Client: How does an antibody grip a site that mixes greasy side chains, exposed backbone and charges of both signs? My target is a bacterial peptidyl-prolyl cis-trans isomerase.

Target: MRRVLEGDTVSLHLVARVAGTGELLDSTRETNEPLSFVVGRHTVIPGLEDAVTGMSVGEVRSVDVSPERAFGLRDERRVTEIERDRVPPEAEEGDILRVDGAPMKVIEITGSFVVVDGNHPLAGKALSLEVELLDIAGVAPAAGGAPA

Starting Fv: VH: EVQLQQSGPELVQPGASVKISCKTSGYTFTDDSIHWVKQSHGKSLEWIGGIDPGTGGPSYKQSFKDKATLTVDKSSSTAYMELNSLTSEDSAVYYCATERFDYWGQGTLVTVSA VL: DILLTQSPAILSVSPGERVSFSCRASQSVNKFLHWFQQRINGSPRLLIEYATLPESGIPSRFSGSGSGTDFTLTINSVESEDIADYYCQQSGIFRITFGSGTKLEIK

Predicted complex (target, then binder):
Amino acid sequence: MRRVLEGDTVSLHLVARVAGTGELLDSTRETNEPLSFVVGRHTVIPGLEDAVTGMSVGEVRSVDVSPERAFGLRDERRVTEIERDRVPPEAEEGDILRVDGAPMKVIEITGSFVVVDGNHPLAGKALSLEVELLDIAGVAPAAGGAPA
Amino acid sequence: EVQLQQSGPELVQPGASVKISCKTSGYTFTDDSIHWVKQSHGKSLEWIGGIDPGTGGPSYKQSFKDKATLTVDKSSSTAYMELNSLTSEDSAVYYCATERFDYWGQGTLVTVSA
Amino acid sequence: DILLTQSPAILSVSPGERVSFSCRASQSVNKFLHWFQQRINGSPRLLIEYATLPESGIPSRFSGSGSGTDFTLTINSVESEDIADYYCQQSGIFRITFGSGTKLEIK
């Protein structure tokens, strides 16, 4: 029974949610258009690579992924105050502003300053992944190569 | 100034392959993924896949995983897309774009003669 | 893939009118929804990032709103240079989808 190893190209169905709240982040099942990637190339979050490693075709896994294995921990240095006059007067909490070229979320507005958050929106959030492995492509050569 | 310069138009026979280049300048090549997008005449944009130029790791829309092969050459700051087994359905303009889609190449027209 | 349905397919308006473009996602995309303009014979141009954030250099007449599944691009006073196709795009965690597009025509 072939199992996923580093270096394999996999195709899978994925349902990703924020752990705890259940907010849907992504689902391949609604359109039946699977995700494909090469394991170990860091083109997806580490928690998804962890989840698929060792899976066989047809297997379904549900895993919780810590923030460290998803989009990282919050970095409080990315939360800063800016002068109120740099912000449009109609701005509200939750709005996204461009501050020095970067998108920043408004998290607090006072009469003197605005607190903006430059963290990735999913920083500090654990994820819940449901993964169904559909295919392992790039199969090791029968004659000579070890799978990576 | 960030620029993505694509290779010129291709007129090809059915069953052939074509390799499109996307040479980048004006930023550090390994900072952004490169995306590839298909646009058939008069139709919407369709994401093909993307590639991390640091690792060379591609991701594909499932419908393109057997059609397209994405690669990079870090020494020349160039991304490539190879399309294989061409049919008339592959006739389209193909774009490369940076990770945020804030910079796009000029497009490469591929015409597969029937 | 997440389907992005844009409506209507064609908008015909007079110069100076306010116009709104609709984009509806088949599942929540939170605020990871972006808007593009494509003039005839041109490459797509990023207008609005994260549903509401204008890209640098975009005329102030363009604005975006919405979150979750329903998103709107608005031009508050259409100019002739705005003749173009408009696309929404979602940039999910792992995949990217473009909407069906809306063509803007000026009467």

Consultant: It must cover the nonpolar patches while finding partners for the polar groups it buries. Structures and outcomes here are all computed, without experimental confirmation. Numbering runs sequentially along each chain; binder residues carry VH or VL, and all others are the target's. The best design so far is the template.

Client: How does VL Leu53→Glu with VL Glu55→Leu compare with the starting template?

Consultant: Its predicted affinity falls short, with no reliable pose. In CDR-L2, VL Leu53 rests on Ile96, Leu97, Arg98 and Pro103, while VL Glu55 pairs with Arg98. The swap probably mismatches both surroundings.

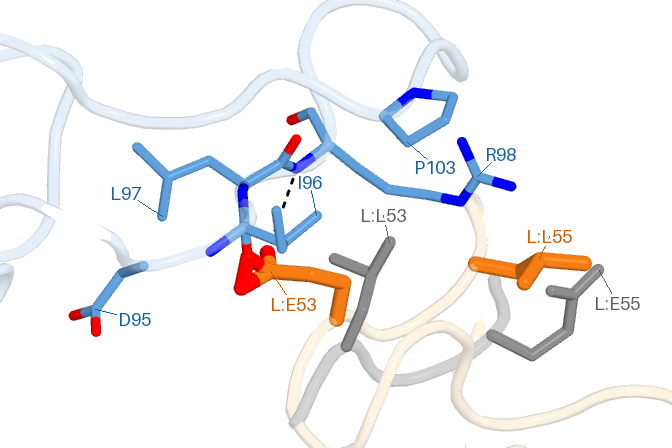
VL Leu53→Glu and VL Glu55→Leu near Ile96, Arg98 and Pro103, with old side chains gray, new ones orange and target residues blue. Throughout, dashed lines are the polar contacts of just the one model drawn; some don't hold up in repeat predictions, and the text doesn't count them.

Client: What consequence do VL Ser28→Phe and VL Leu53→Trp have?

Consultant: Predicted binding weakens, and the placement is uncertain. VL Ser28 in CDR-L1 only grazes Leu24 and Leu25. Either ring may be too bulky, especially where leucine already fits.

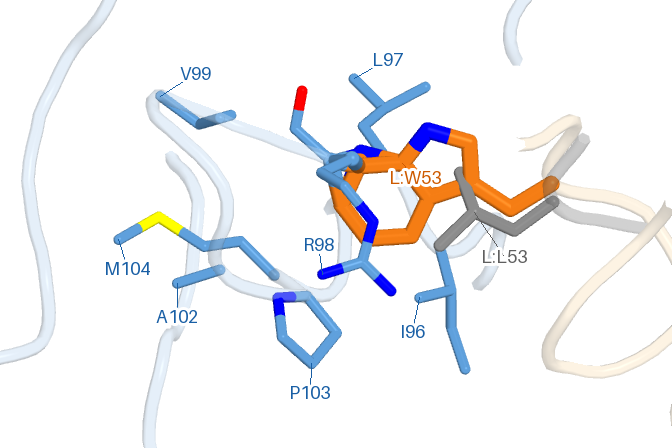
VL Leu53→Trp beside Ile96, Leu97, Arg98 and Pro103.

Client: With VH Gly57→Gln and VL Arg95→His, is the complex more or less stable?

Consultant: Less stable, as modelled, with no dependable pose. VL Arg95 in CDR-L3 salt-bridges Asp26 and hydrogen-bonds to the Ser27 and Glu33 backbones, which histidine may not reach. Glutamine might also crowd CDR-H2 near Arg41 and Thr43.

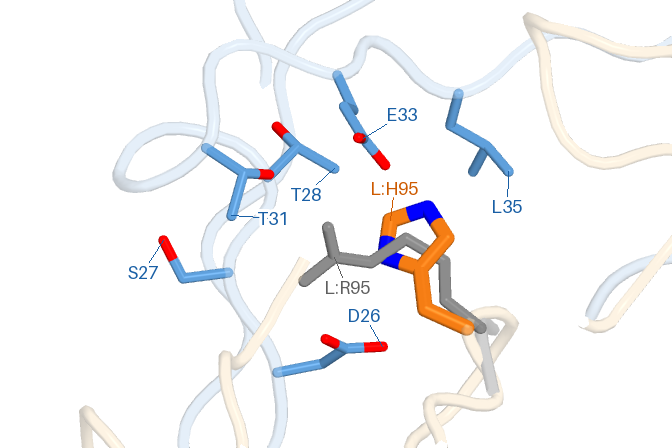
VL Arg95→His near Asp26, Ser27 and Glu33.

Client: What is the net effect of VH Pro58→Tyr with VL Tyr50→Pro?

Consultant: A predicted loss, with the pose unresolved. Proline removes the CDR-L2 ring lying against Ile96 and Pro103, while tyrosine adds bulk where CDR-H2 skims Val38. Either could be responsible.

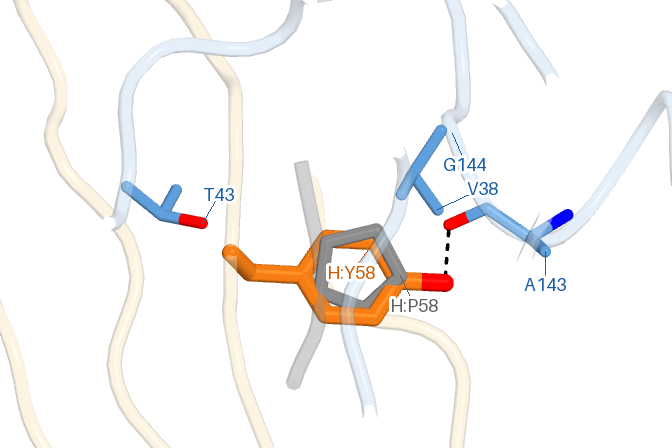
VH Pro58→Tyr near Val38 and Thr43.

Client: What is expected from VH Gly57→Ser with VL Phe94→Tyr?

Consultant: Probably diminished binding, without a trustworthy pose. VL Phe94 in CDR-L3 sits among Leu14, Leu35, Val44, Ile45 and Leu48. That oily pocket may penalize a hydroxyl, though the serine could also contribute.

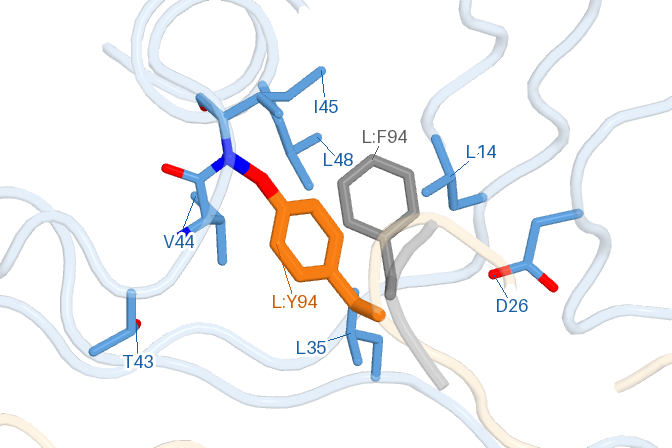
VL Phe94→Tyr among Leu14, Leu35, Val44, Ile45 and Leu48.

Client: Does VL Ile93→Val with VL Arg95→Tyr improve binding?

Consultant: No, the prediction is roughly neutral, so the template stays. In CDR-L3, valine keeps Leu25 and Phe71 but loses Leu122. Tyrosine gives up the salt bridge yet leans on Glu33, and both new residues bond to Asp26 through their backbones, perhaps compensating.

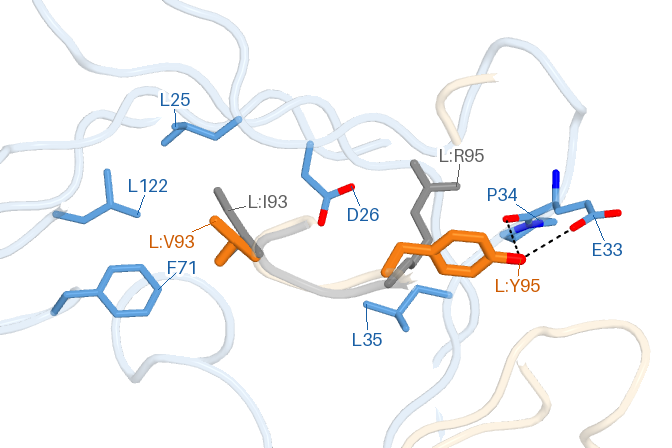
VL Ile93→Val and VL Arg95→Tyr near Leu25, Asp26, Glu33 and Phe71.

Client: How does VH Ser33→Lys with VL Lys31→Gln compare?

Consultant: It is predicted to outperform the template, and replaces it. In CDR-H1, lysine reaches the Thr43 backbone, where serine had no steady contact. In CDR-L1, glutamine turns a glancing approach into a hydrogen bond with the Gly94 backbone. Either bond may help.

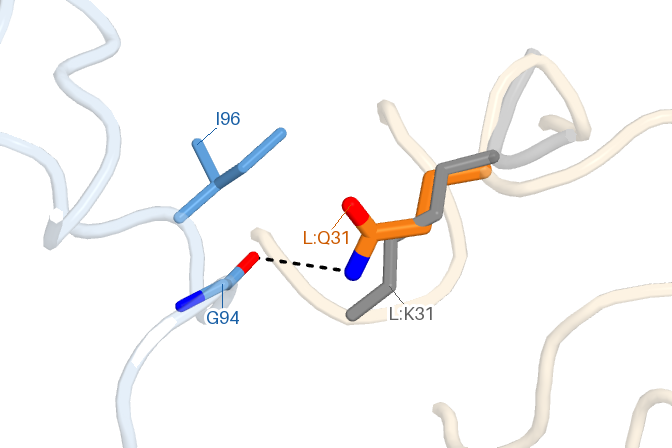
VL Lys31→Gln near Gly94 and Ile96.

Client: What follows from VH Pro58→Lys with VL Ser56→Tyr?

Consultant: Computed binding becomes weaker. Lysine trades proline's packing on Val38 for a backbone hydrogen bond, and tyrosine brings CDR-L2 against Arg98. However, bonds from VL Ser26 to Glu30 and VL Phe94 to Asp26 disappear, possibly outweighing those additions.

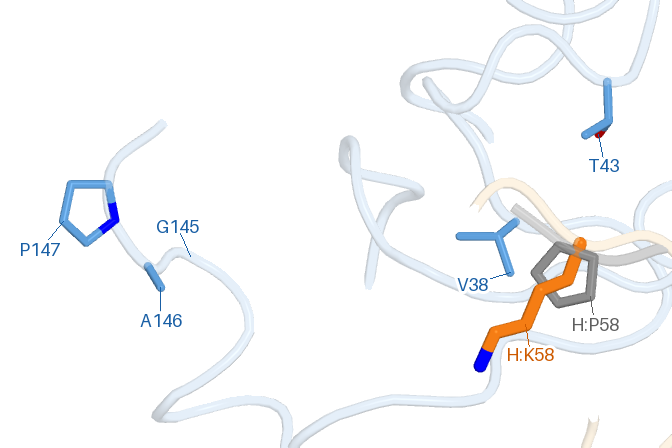
VH Pro58→Lys near Val38 and Thr43.

Client: Would VH Gly56→Ile with VL Phe94→Val make the complex more or less stable?

Consultant: Much less stable, by prediction, with no credible pose. Valine probably underfills the phenylalanine's pocket, and isoleucine may strain CDR-H2 where glycine brushes Arg41.

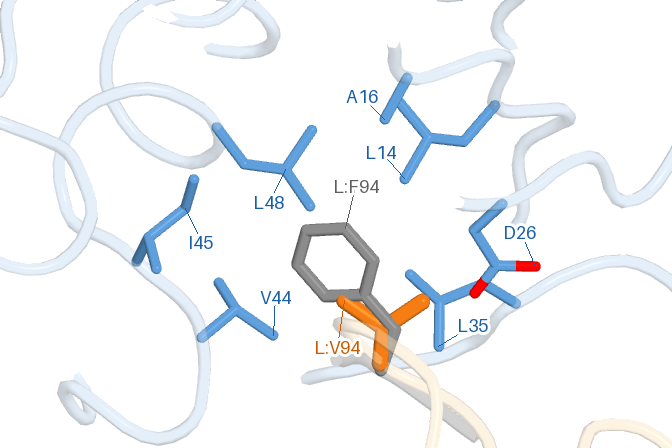
VL Phe94→Val among Leu14, Leu35, Val44 and Ile45.

Client: What is the net effect of VH Asp52→Asn with VL Glu55→Gln?

Consultant: A predicted gain, making this the template. In CDR-H2, aspartate hardly meets His42, whereas asparagine, which can donate a hydrogen bond, engages its backbone. Glutamine replaces the salt bridge to Arg98 with a hydrogen bond, so that charge appears dispensable.

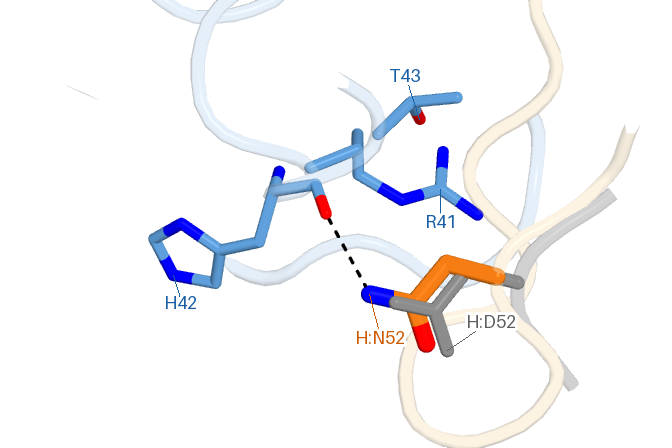
VH Asp52→Asn beside Arg41, His42 and Thr43.

Client: What should I expect from VH Gly57→Pro with VL Gln90→Asp?

Consultant: Probably greatly diminished binding. The VH Gly57 backbone now bonds to Thr43; proline, lacking an amide hydrogen, touches Arg41 instead. The pose shifts, and VH Lys33, VH Asn52 and VH Thr55 lose their bonds to that target loop. In CDR-L3, aspartate loses glutamine's faint contact with Leu25.

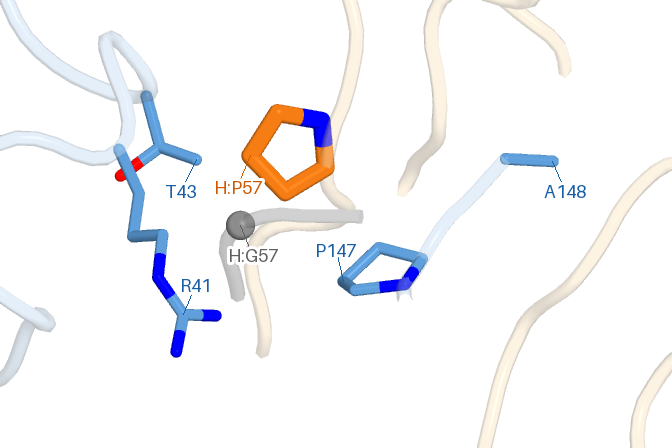
VH Gly57→Pro near Arg41 and Thr43.

Client: Does VH Gly57→Tyr with VH Pro58→Lys improve binding?

Consultant: No, predicted binding is far worse, and the pose is doubtful. Two long side chains plausibly disrupt the close approach of CDR-H2 to Thr43 and Val38.

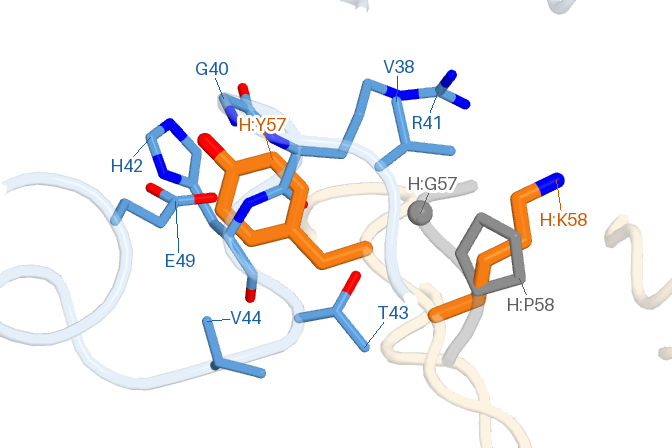
VH Gly57→Tyr and VH Pro58→Lys laid onto the earlier design's pose, near Val38, Arg41 and Thr43.

Client: How does VL Pro54→Asp with VL Ile93→Lys measure up?

Consultant: Its modelled affinity falls far short, with no settled pose. Lysine would put a charge against Ala16, Leu25 and Phe71, where isoleucine nestles. Replacing proline may also loosen CDR-L2, whose backbone bonds to Arg98 there.

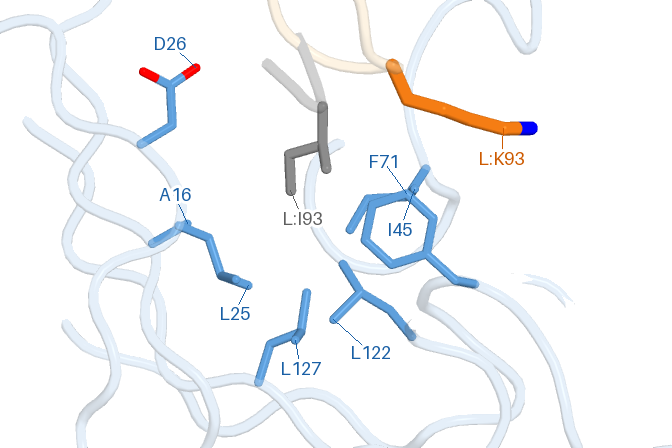
VL Ile93→Lys near Ala16, Leu25 and Phe71.

Client: What consequence do VL Phe94→Arg and VL Arg95→Ser have?

Consultant: Predicted binding weakens, in a different pose. The new arginine takes over the Asp26 salt bridge, but the pocket contacts vanish and serine holds nothing steadily. An ion pair seemingly cannot replace the buried ring.

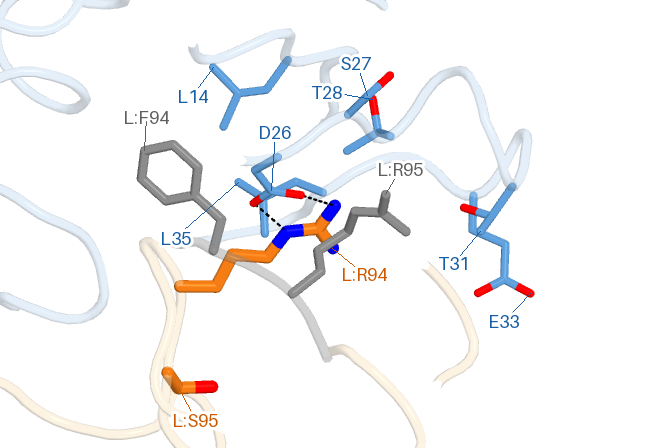
VL Phe94→Arg and VL Arg95→Ser near Leu14, Asp26 and Leu35.

Client: Is the complex more or less stable with VH Gly57→Ala and VL Ile93→Trp?

Consultant: Far less stable, as computed, with no convincing pose. Tryptophan may overfill the space by Leu25 and Phe71, and even a methyl group might disturb the backbone bond to Thr43.

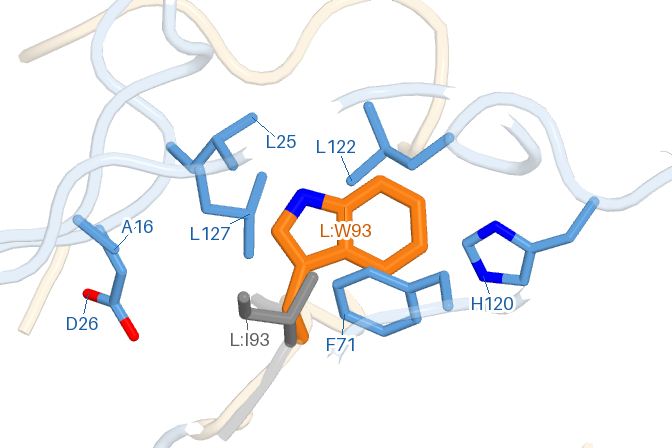
VL Ile93→Trp near Ala16, Leu25 and Phe71.

Client: What is the net effect of VH Gly54→Asp with VH Ser59→Ile?

Consultant: A large predicted gain, and both CDR-H2 changes enter the template. Isoleucine keeps serine's contacts with Phe37 and Thr43 and adds Leu35, which VH Trp47 and VL Arg95 now also touch. Tighter nonpolar packing is a plausible cause. Neither residue at VH 54 makes steady contact, but an indirect contribution remains possible.

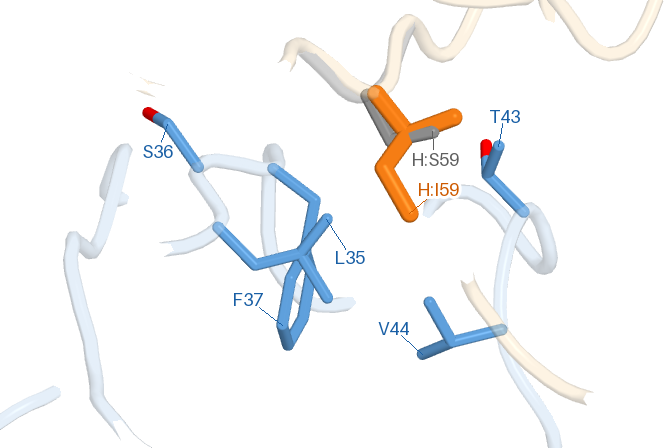
VH Ser59→Ile against Leu35, Phe37 and Thr43.

Client: What is expected from VH Asn52→Asp with VH Gly57→Tyr?

Consultant: Probably much poorer binding. Neither new residue holds the target steadily: the bonds to His42 and Thr43 go, and VH Thr55 releases Arg41 and His42. CDR-H2 appears to lose its hold on that loop.

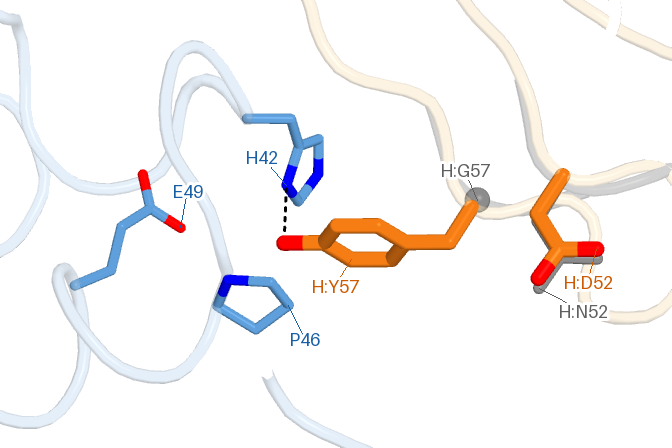
VH Asn52→Asp and VH Gly57→Tyr near His42, Pro46 and Glu49, with the old binder laid onto the new pose.

Client: Which design is best overall?

Consultant: The one carrying VH Ser33→Lys, VH Asp52→Asn, VH Gly54→Asp, VH Ser59→Ile, VL Lys31→Gln and VL Glu55→Gln. It is predicted to bind far better than the start, with a confidently modelled interface.

Final Fv: VH: EVQLQQSGPELVQPGASVKISCKTSGYTFTDDKIHWVKQSHGKSLEWIGGINPDTGGPIYKQSFKDKATLTVDKSSSTAYMELNSLTSEDSAVYYCATERFDYWGQGTLVTVSA VL: DILLTQSPAILSVSPGERVSFSCRASQSVNQFLHWFQQRINGSPRLLIEYATLPQSGIPSRFSGSGSGTDFTLTINSVESEDIADYYCQQSGIFRITFGSGTKLEIK

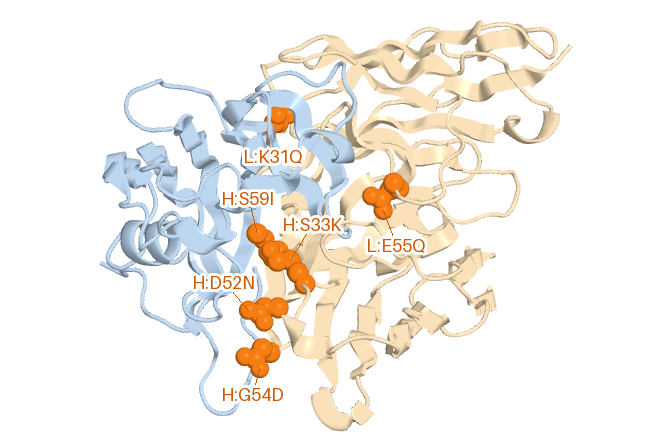
The final complex, with the target pale blue, the binder pale orange and side chains that differ from the start as orange spheres.

Client: So what does this target want?

Consultant: The predictions favor well-fitted nonpolar side chains: VL Phe94 in the pocket around Leu14 and Ile45, isoleucine or valine at VL 93 against Leu25 and Phe71, VH Ile59 over Leu35 and Phe37, and VL Tyr50 and VL Leu53 on Ile96 and Pro103.

Around these, they favor hydrogen-bond donors: VH Lys33 and VH Asn52 for the backbone of His42 and Thr43, VL Gln55 for Arg98, and VL Arg95 for Asp26, though tyrosine is tolerated there alongside VL Val93.

They disfavor charges or oversized rings at VL 53 and VL 93, and replacing VL Phe94, VH Gly57 or VH Pro58. Because every variant pairs two changes, each single-position preference remains an inference.